The target is a bacterial tetratricopeptide repeat protein: MALSLGADLEERFLAIAKRGRTAWLTGDIAEAEHHFLEGWGMIPEPKSAYDYGQMSSYGIAVFYRDTAQFEKAKEWAAMARNTYGEGEASTEYMDELAATIEFESGNLDAAFALFEPQYRKYGRRVFEGHKKEFIDFIKSRKKTG

The starting design is a 63-residue minibinder: DEKKEEFKKRFDRVQKFWEAMGSEELRSAARHILKKFLEDMGIDVTDFFDLFDIEDFIKLFKK

Here is the predicted structure of the unmutated complex.
Amino acid sequence: MALSLGADLEERFLAIAKRGRTAWLTGDIAEAEHHFLEGWGMIPEPKSAYDYGQMSSYGIAVFYRDTAQFEKAKEWAAMARNTYGEGEASTEYMDELAATIEFESGNLDAAFALFEPQYRKYGRRVFEGHKKEFIDFIKSRKKTG
Amino acid sequence: DEKKEEFKKRFDRVQKFWEAMGSEELRSAARHILKKFLEDMGIDVTDFFDLFDIEDFIKLFKK
Repeated sequence: MALSLGADLEERFLAIAKRGRTAWLTGDIAEAEHHFLEGWGMIPEPKSAYDYGQMSSYGIAVFYRDTAQFEKAKEWAAMARNTYGEGEASTEYMDELAATIEFESGNLDAAFALFEPQYRKYGRRVFEGHKKEFIDFIKSRKKTG
Repeated sequence: DEKKEEFKKRFDRVQKFWEAMGSEELRSAARHILKKFLEDMGIDVTDFFDLFDIEDFIKLFKK
């Protein structure tokens, strides 16, 4: 069961997320980081009880991945695993996130190991929405394996 | 009913977060998110990845 933040806190949380995104787009990486972490701090404990807690941790991991801060990206991917919990869908989702982080950081064996089980399970549909370079990488490794 | 209303509330939160973040990440995440919501409701989703064209589903978020 996902708890509500209430209308006022939700509005403030989304505004902070938008400010973080805006700072990111203008190249102010430090300001973006500050806003995203402030947003995380706004979510009551336990963070895992809130959809926004789950999504905030995920968004922070993506921010660090896409700004090439890979150690922090891995840290926040671990945080996201904790907030999303143990379900099959959650586990697969977090494995996919982790795979993209490993791929962007150059840890190609780890990236393949994390993602290939889903390609085996779901086929080509699992590639929808992913970068061409990532898709090409997985397909190339599968052909040689 | 109560489960349908809960699904709509969770969907709305995903949409609002997606709009705030402007992230293309949702395109790869959408099937996982919907699968999670259905699993939380106790619905078997074994064949879910085959049921929808992802572009049609994403249109629901990009409104």

The site is mostly helical. The binder's first helix lies against target F13, A17 and M55, flanked by acidic E10 and D51. Its second helix runs from target R65 past Y93 to E88 and E92, and its later residues reach target Y122, R125 and E128. All structures and binding changes here are computed, not measured. Each mutant is made from, and compared with, the best design so far, called the incumbent.

## Mutant 1

Do F to M at position 17, S to L at 28, K to S at 35 and F to W at 52 impair binding?

Result: Yes, predicted binding is impaired. M17 and L28 still pack against the target, but short S35 gives up lysine's salt bridges to target E88 and E92, a plausible cost. W52 loses a backbone hydrogen bond to target R125.

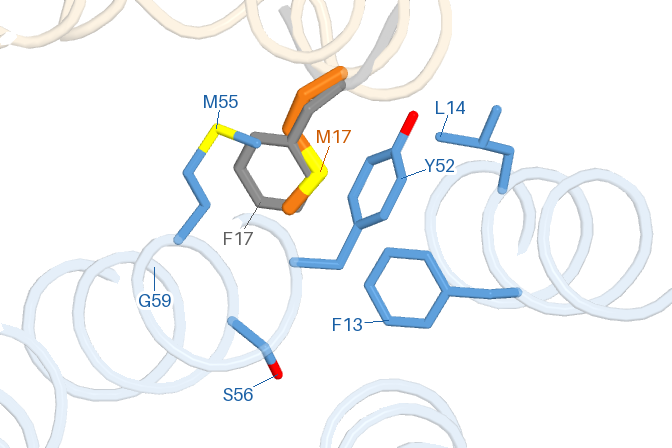
F to M at 17 near target F13, Y52 and M55, with the old side chain gray, the new one orange and target residues blue. The close-ups each come from a single predicted structure, whose polar contacts are dashed; the text counts only contacts that most of the models share.

## Mutant 2

With K to N at position 35 and E to W at 39, would the binder lose grip?

Result: Yes, its modelled grip loosens greatly. N35 makes no lasting contact, while W39 rests on target E88 without glutamate's hydrogen bond to the A89 backbone. This polar patch seems to want polar partners that can reach it.

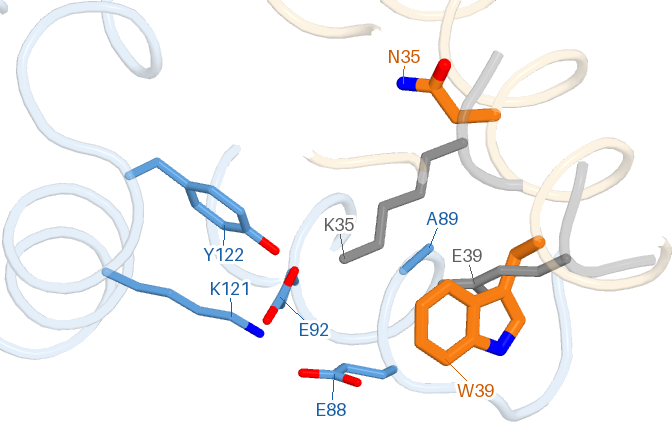
K to N at 35 and E to W at 39 near target E88, A89 and E92.

## Mutant 3

What affinity change is expected from K to P at position 35 and F to Y at 52?

Result: A predicted decrease. Proline forfeits both salt bridges and may strain the second helix, while Y52 loses its hold on target R125.

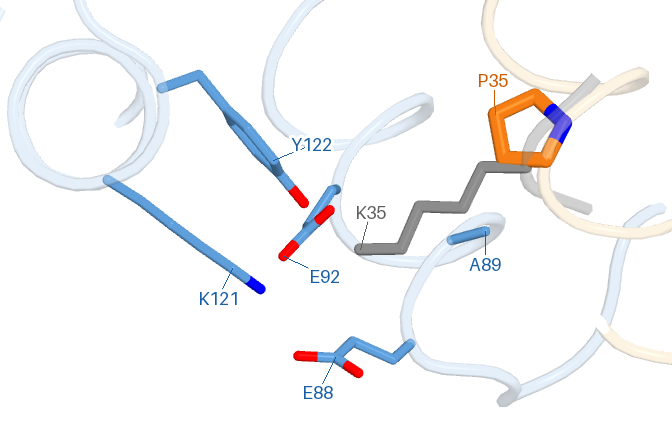
K to P at 35 near target E88, E92 and Y122.

## Mutant 4

What do A to G at position 20, M to D at 21, H to Y at 32 and D to K at 50 do to binding?

Result: They leave predicted binding about unchanged, and the incumbent stays. Y32 packs among target Y84, A89, S90 and Y93 and hydrogen-bonds to S90. However, G20 and D21 lose their contacts, and K50 drops a salt bridge to target R125. Gains and losses may cancel.

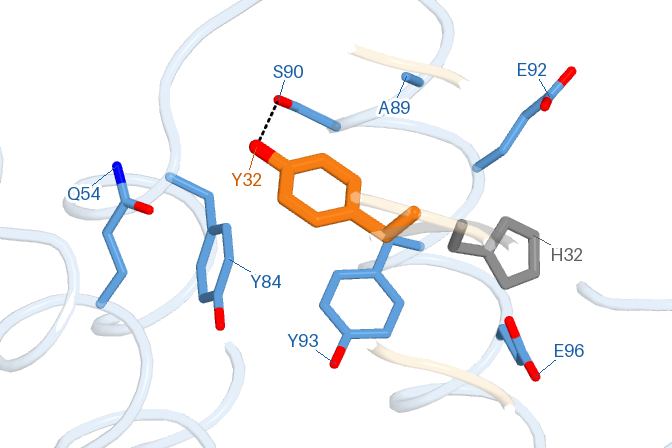
H to Y at 32 near target Y84, S90 and Y93.

## Mutant 5

What follows from E to I at position 6, R to Q at 31, F to K at 49 and D to L at 50?

Result: Decline, predicted to be large. Binder positions 31 and 50 lose their salt bridges to target E128 and R125, K49 leaves target Y122, and I6 trades a hydrogen bond for packing. The binder shifts, perhaps because several anchors go together.

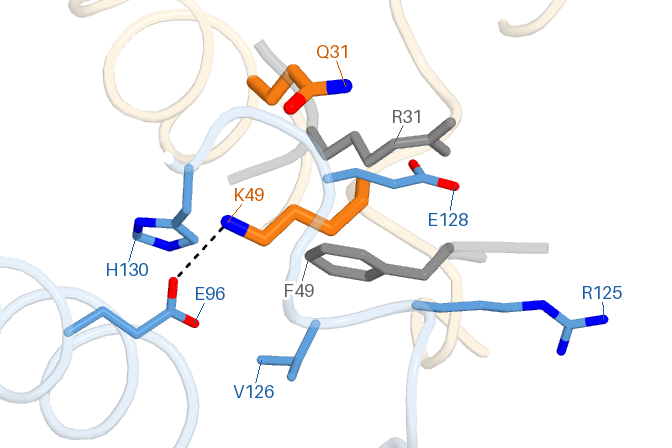
F to K at 49 and R to Q at 31 near target R125 and E128, with the old binder laid onto the new pose.

## Mutant 6

What are R to A at position 13, E to L at 25, F to M at 37 and I to L at 54 likely to do?

Result: Likely diminish binding sharply. Nonpolar A13 and L25 cannot keep the salt bridges to target D51 and R65, which probably matters. L54 only grazes target E128, and M37 makes no lasting contact.

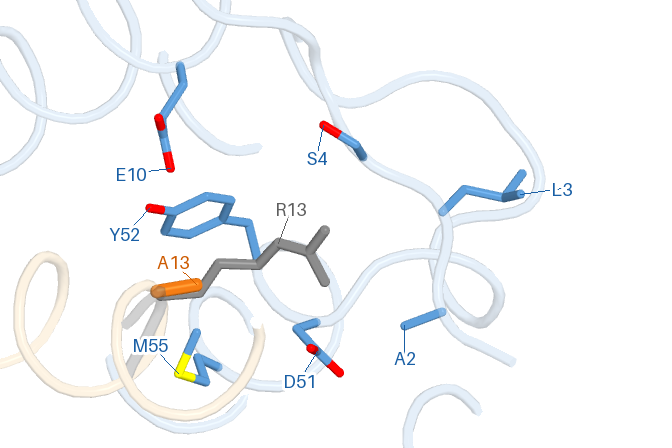
R to A at 13 near target D51 and Y52.

## Mutant 7

Do M to L at position 21, G to N at 22, S to P at 23 and H to Y at 32 impair binding?

Result: No, predicted binding improves, and this becomes the incumbent. L21 keeps target A17 and F36 and adds G59, while N22 and P23 settle against target W24 and R21. Y32 repeats its packing and hydrogen bond from mutant 4, this time with position 21 still engaged. Binder W18 also gains target M55 and G59. Broader packing probably helps, though no single replacement can take the credit.

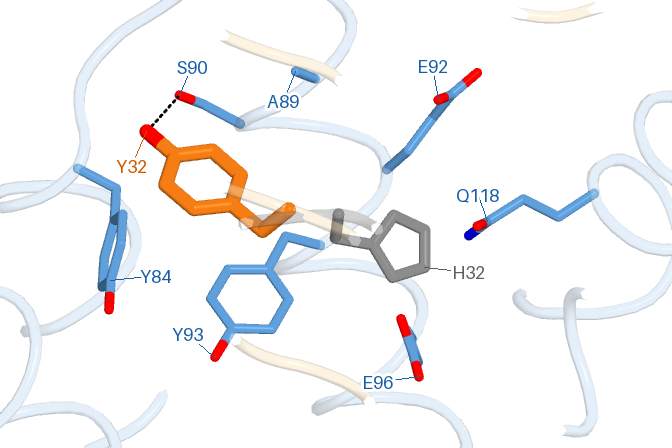
H to Y at 32 near target Y84, A89, S90 and Y93.

## Mutant 8

With L to V at position 21 and K to I at 36, would the binder lose grip?

Result: No, its modelled grip stays about the same, so the incumbent remains. Smaller V21 only brushes target A17 and F36, while I36 gains packing on target A89, possibly compensating.

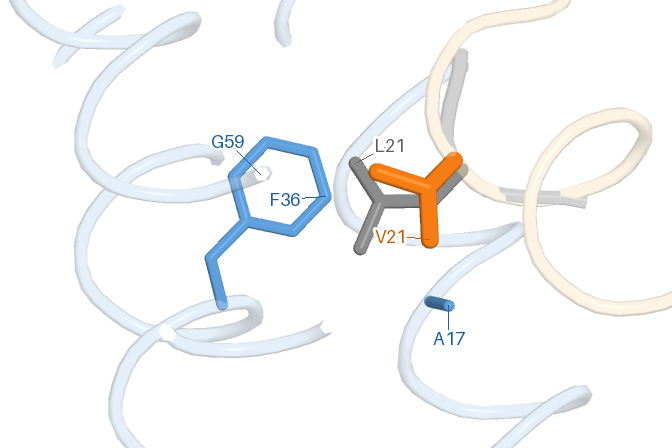
L to V at 21 near target A17, F36 and G59.

## Mutant 9

What affinity change is expected from V to A at position 45 and F to M at 49?

Result: A predicted increase, making this the incumbent. In the third helix, A45 withdraws from target Y122 while flexible M49 stays against it. Binder R31 gains a salt bridge to target E128 and a hydrogen bond to the R125 backbone, but loses target E96. Less bulk may let the binder seat better, though the contacts do not establish this.

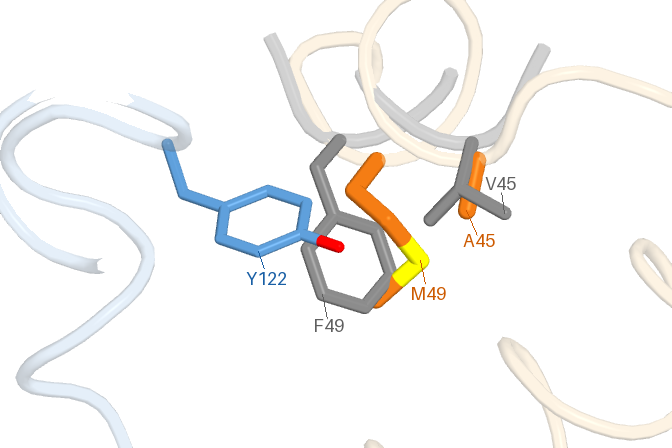
F to M at 49 and V to A at 45 beside target Y122.

## Mutant 10

What do P to L at position 23, R to Q at 31, E to H at 39 and F to W at 52 do to binding?

Result: They severely impair predicted binding. L23 adds target W24 and W52 keeps its backbone bond. Suspicion falls more on neutral Q31, which loses the salt bridge to target E128, and H39, which loses hydrogen bonds to the backbone of target E88 and A89.

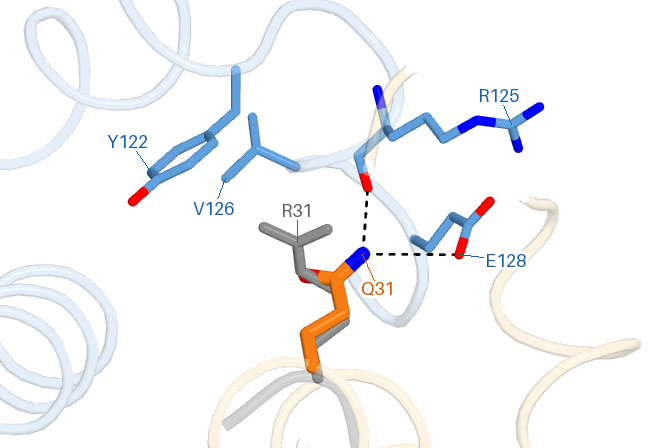
R to Q at 31 near target R125 and E128.

## Mutant 11

What follows from W to V at position 18, L to I at 21, R to Y at 31 and E to K at 39?

Result: Decline, predicted to be steep. K39 forms salt bridges with target E88 and E92, though it also nears target K121. Meanwhile V18 abandons target M55, Y58 and G59, I21 packs less, and Y31 loses target E128. Those losses apparently outweigh the new charge pairs.

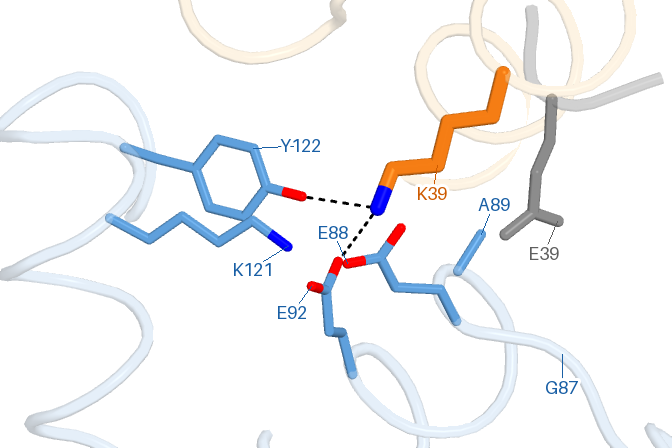
E to K at 39 near target E88, E92 and K121.

## Mutant 12

What are R to E at position 13 and F to L at 17 likely to do?

Result: Likely diminish binding. E13 swaps a salt bridge for probable repulsion from target E10 and D51. L17 keeps target M55 and gains L14, but loses the aromatic neighbours F13 and Y52.

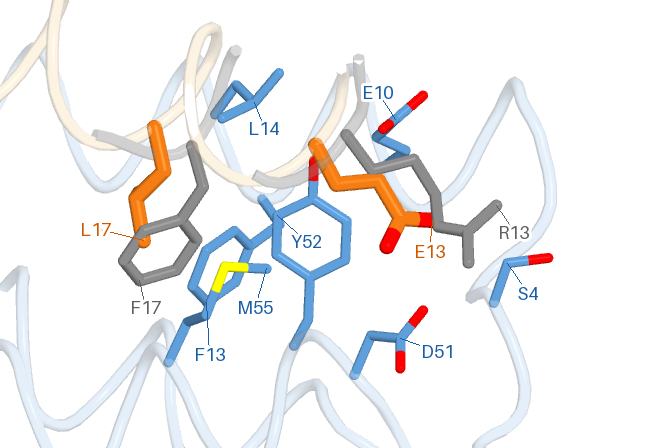
R to E at 13 and F to L at 17 near target E10, F13, D51 and M55.

## Mutant 13

Do F to Y at position 17, L to Y at 21, S to W at 28 and D to H at 53 impair binding?

Result: Yes, predicted binding is impaired. Yet Y17 and Y21 add hydrogen bonds to the backbone of target M55 and G59, W28 bonds to target H130, and H53 bonds to target E128 instead of facing it with like charge. These contacts do not explain the decline.

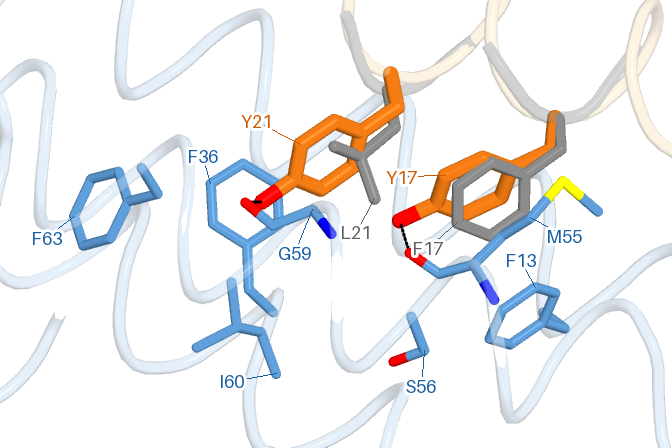
F to Y at 17 and L to Y at 21 near target F13, F36, M55 and G59.

## Mutant 14

With A to V at position 45 and I to L at 54, would the binder lose grip?

Result: Yes, its modelled grip loosens. V45 touches target Y122 again, but L54 loses its packing and backbone bond with target E128, and binder R31 loses its salt bridge there. Either replacement could be responsible.

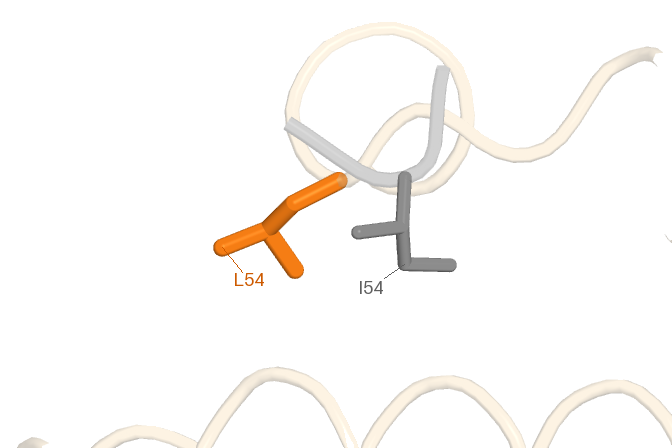
I to L at 54, with the old binder laid onto the new pose and no target residue close enough to draw.

## Mutant 15

What affinity change is expected from R to Y at position 10, F to V at 17, L to I at 21 and D to H at 53?

Result: A predicted decrease. V17 loses target F13 and S56, and I21 trades target A17, F36 and G59 for F13 alone. Y10 gives up a hydrogen bond to target Q54. H53 again bonds to target R125 and E128, seemingly too little to offset the thinner packing.

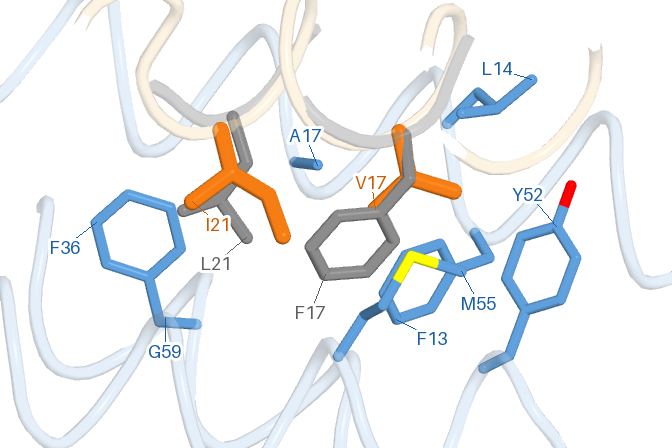
L to I at 21 and F to V at 17 near target F13, F36 and M55.

## Mutant 16

What do E to I at position 25 and I to L at 54 do to binding?

Result: They impair predicted binding. I25 packs against target Y58 and V62 but cannot pair with R65, suggesting that charge matters here. L54 still touches target E128 but loses the backbone bond, so the blame may be shared.

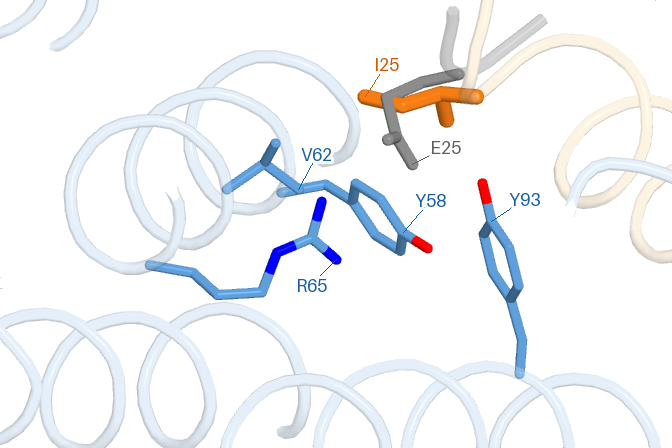
E to I at 25 near target Y58, V62 and R65.

## Mutant 17

What change follows from K to R at position 16, F to Y at 17, E to K at 19 and S to G at 28?

Result: None to speak of is predicted, and the incumbent stays. R16 gains a salt bridge to target E10, and Y17 keeps most of the aromatic packing. Positions 19 and 28 have little contact to lose, but binder W18 loses target M55 and L21 loses target A17, perhaps offsetting the gain.

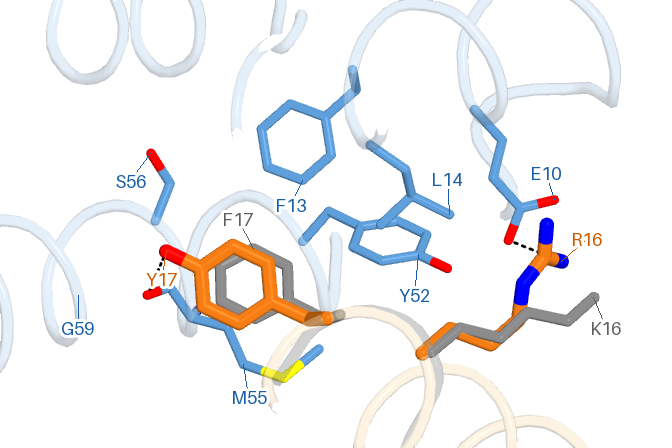
F to Y at 17 and K to R at 16 near target E10, F13 and M55.

## What this target wants

The best design is mutant 9, which carries L21, N22, P23, Y32, A45 and M49 and is predicted to bind far better than the start: DEKKEEFKKRFDRVQKFWEALNPEELRSAARYILKKFLEDMGIDATDFMDLFDIEDFIKLFKK

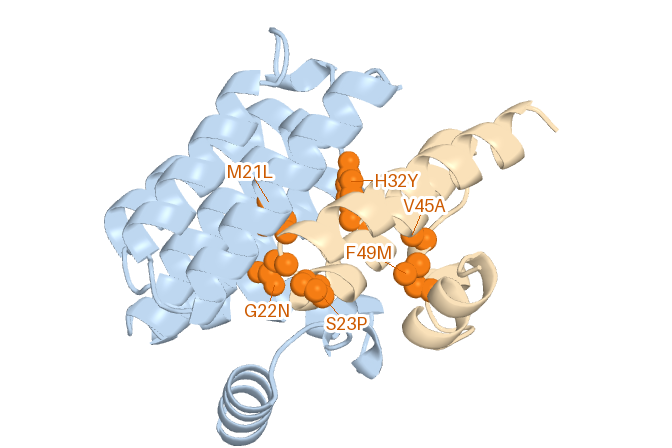
The final complex, with the target pale blue, the binder pale orange and side chains that differ from the start as orange spheres.

Most replacements come in groups, so preferences at single positions are inferences. The predictions favor a nonpolar core on the binder's first helix: an aromatic ring at 17 against target F13, Y52 and M55, tryptophan at 18 over target Y58 and G59, and leucine at 21 near target F36, although that position tolerates some change. They also favor N22 and P23 at the turn, tyrosine at 32 beside target Y84 and Y93, and A45 with M49 near target Y122.

Around this packing, they favor matched charges: binder R13 with target D51, E25 with R65, R31 with E128, and K35 with E92. Binder E39 and I54 appear worth keeping for their hydrogen bonds to the target near A89 and E128. The predictions argue against removing or reversing those charges, giving up the rings at 17 and 18, or assuming that extra bulk and more contacts must help.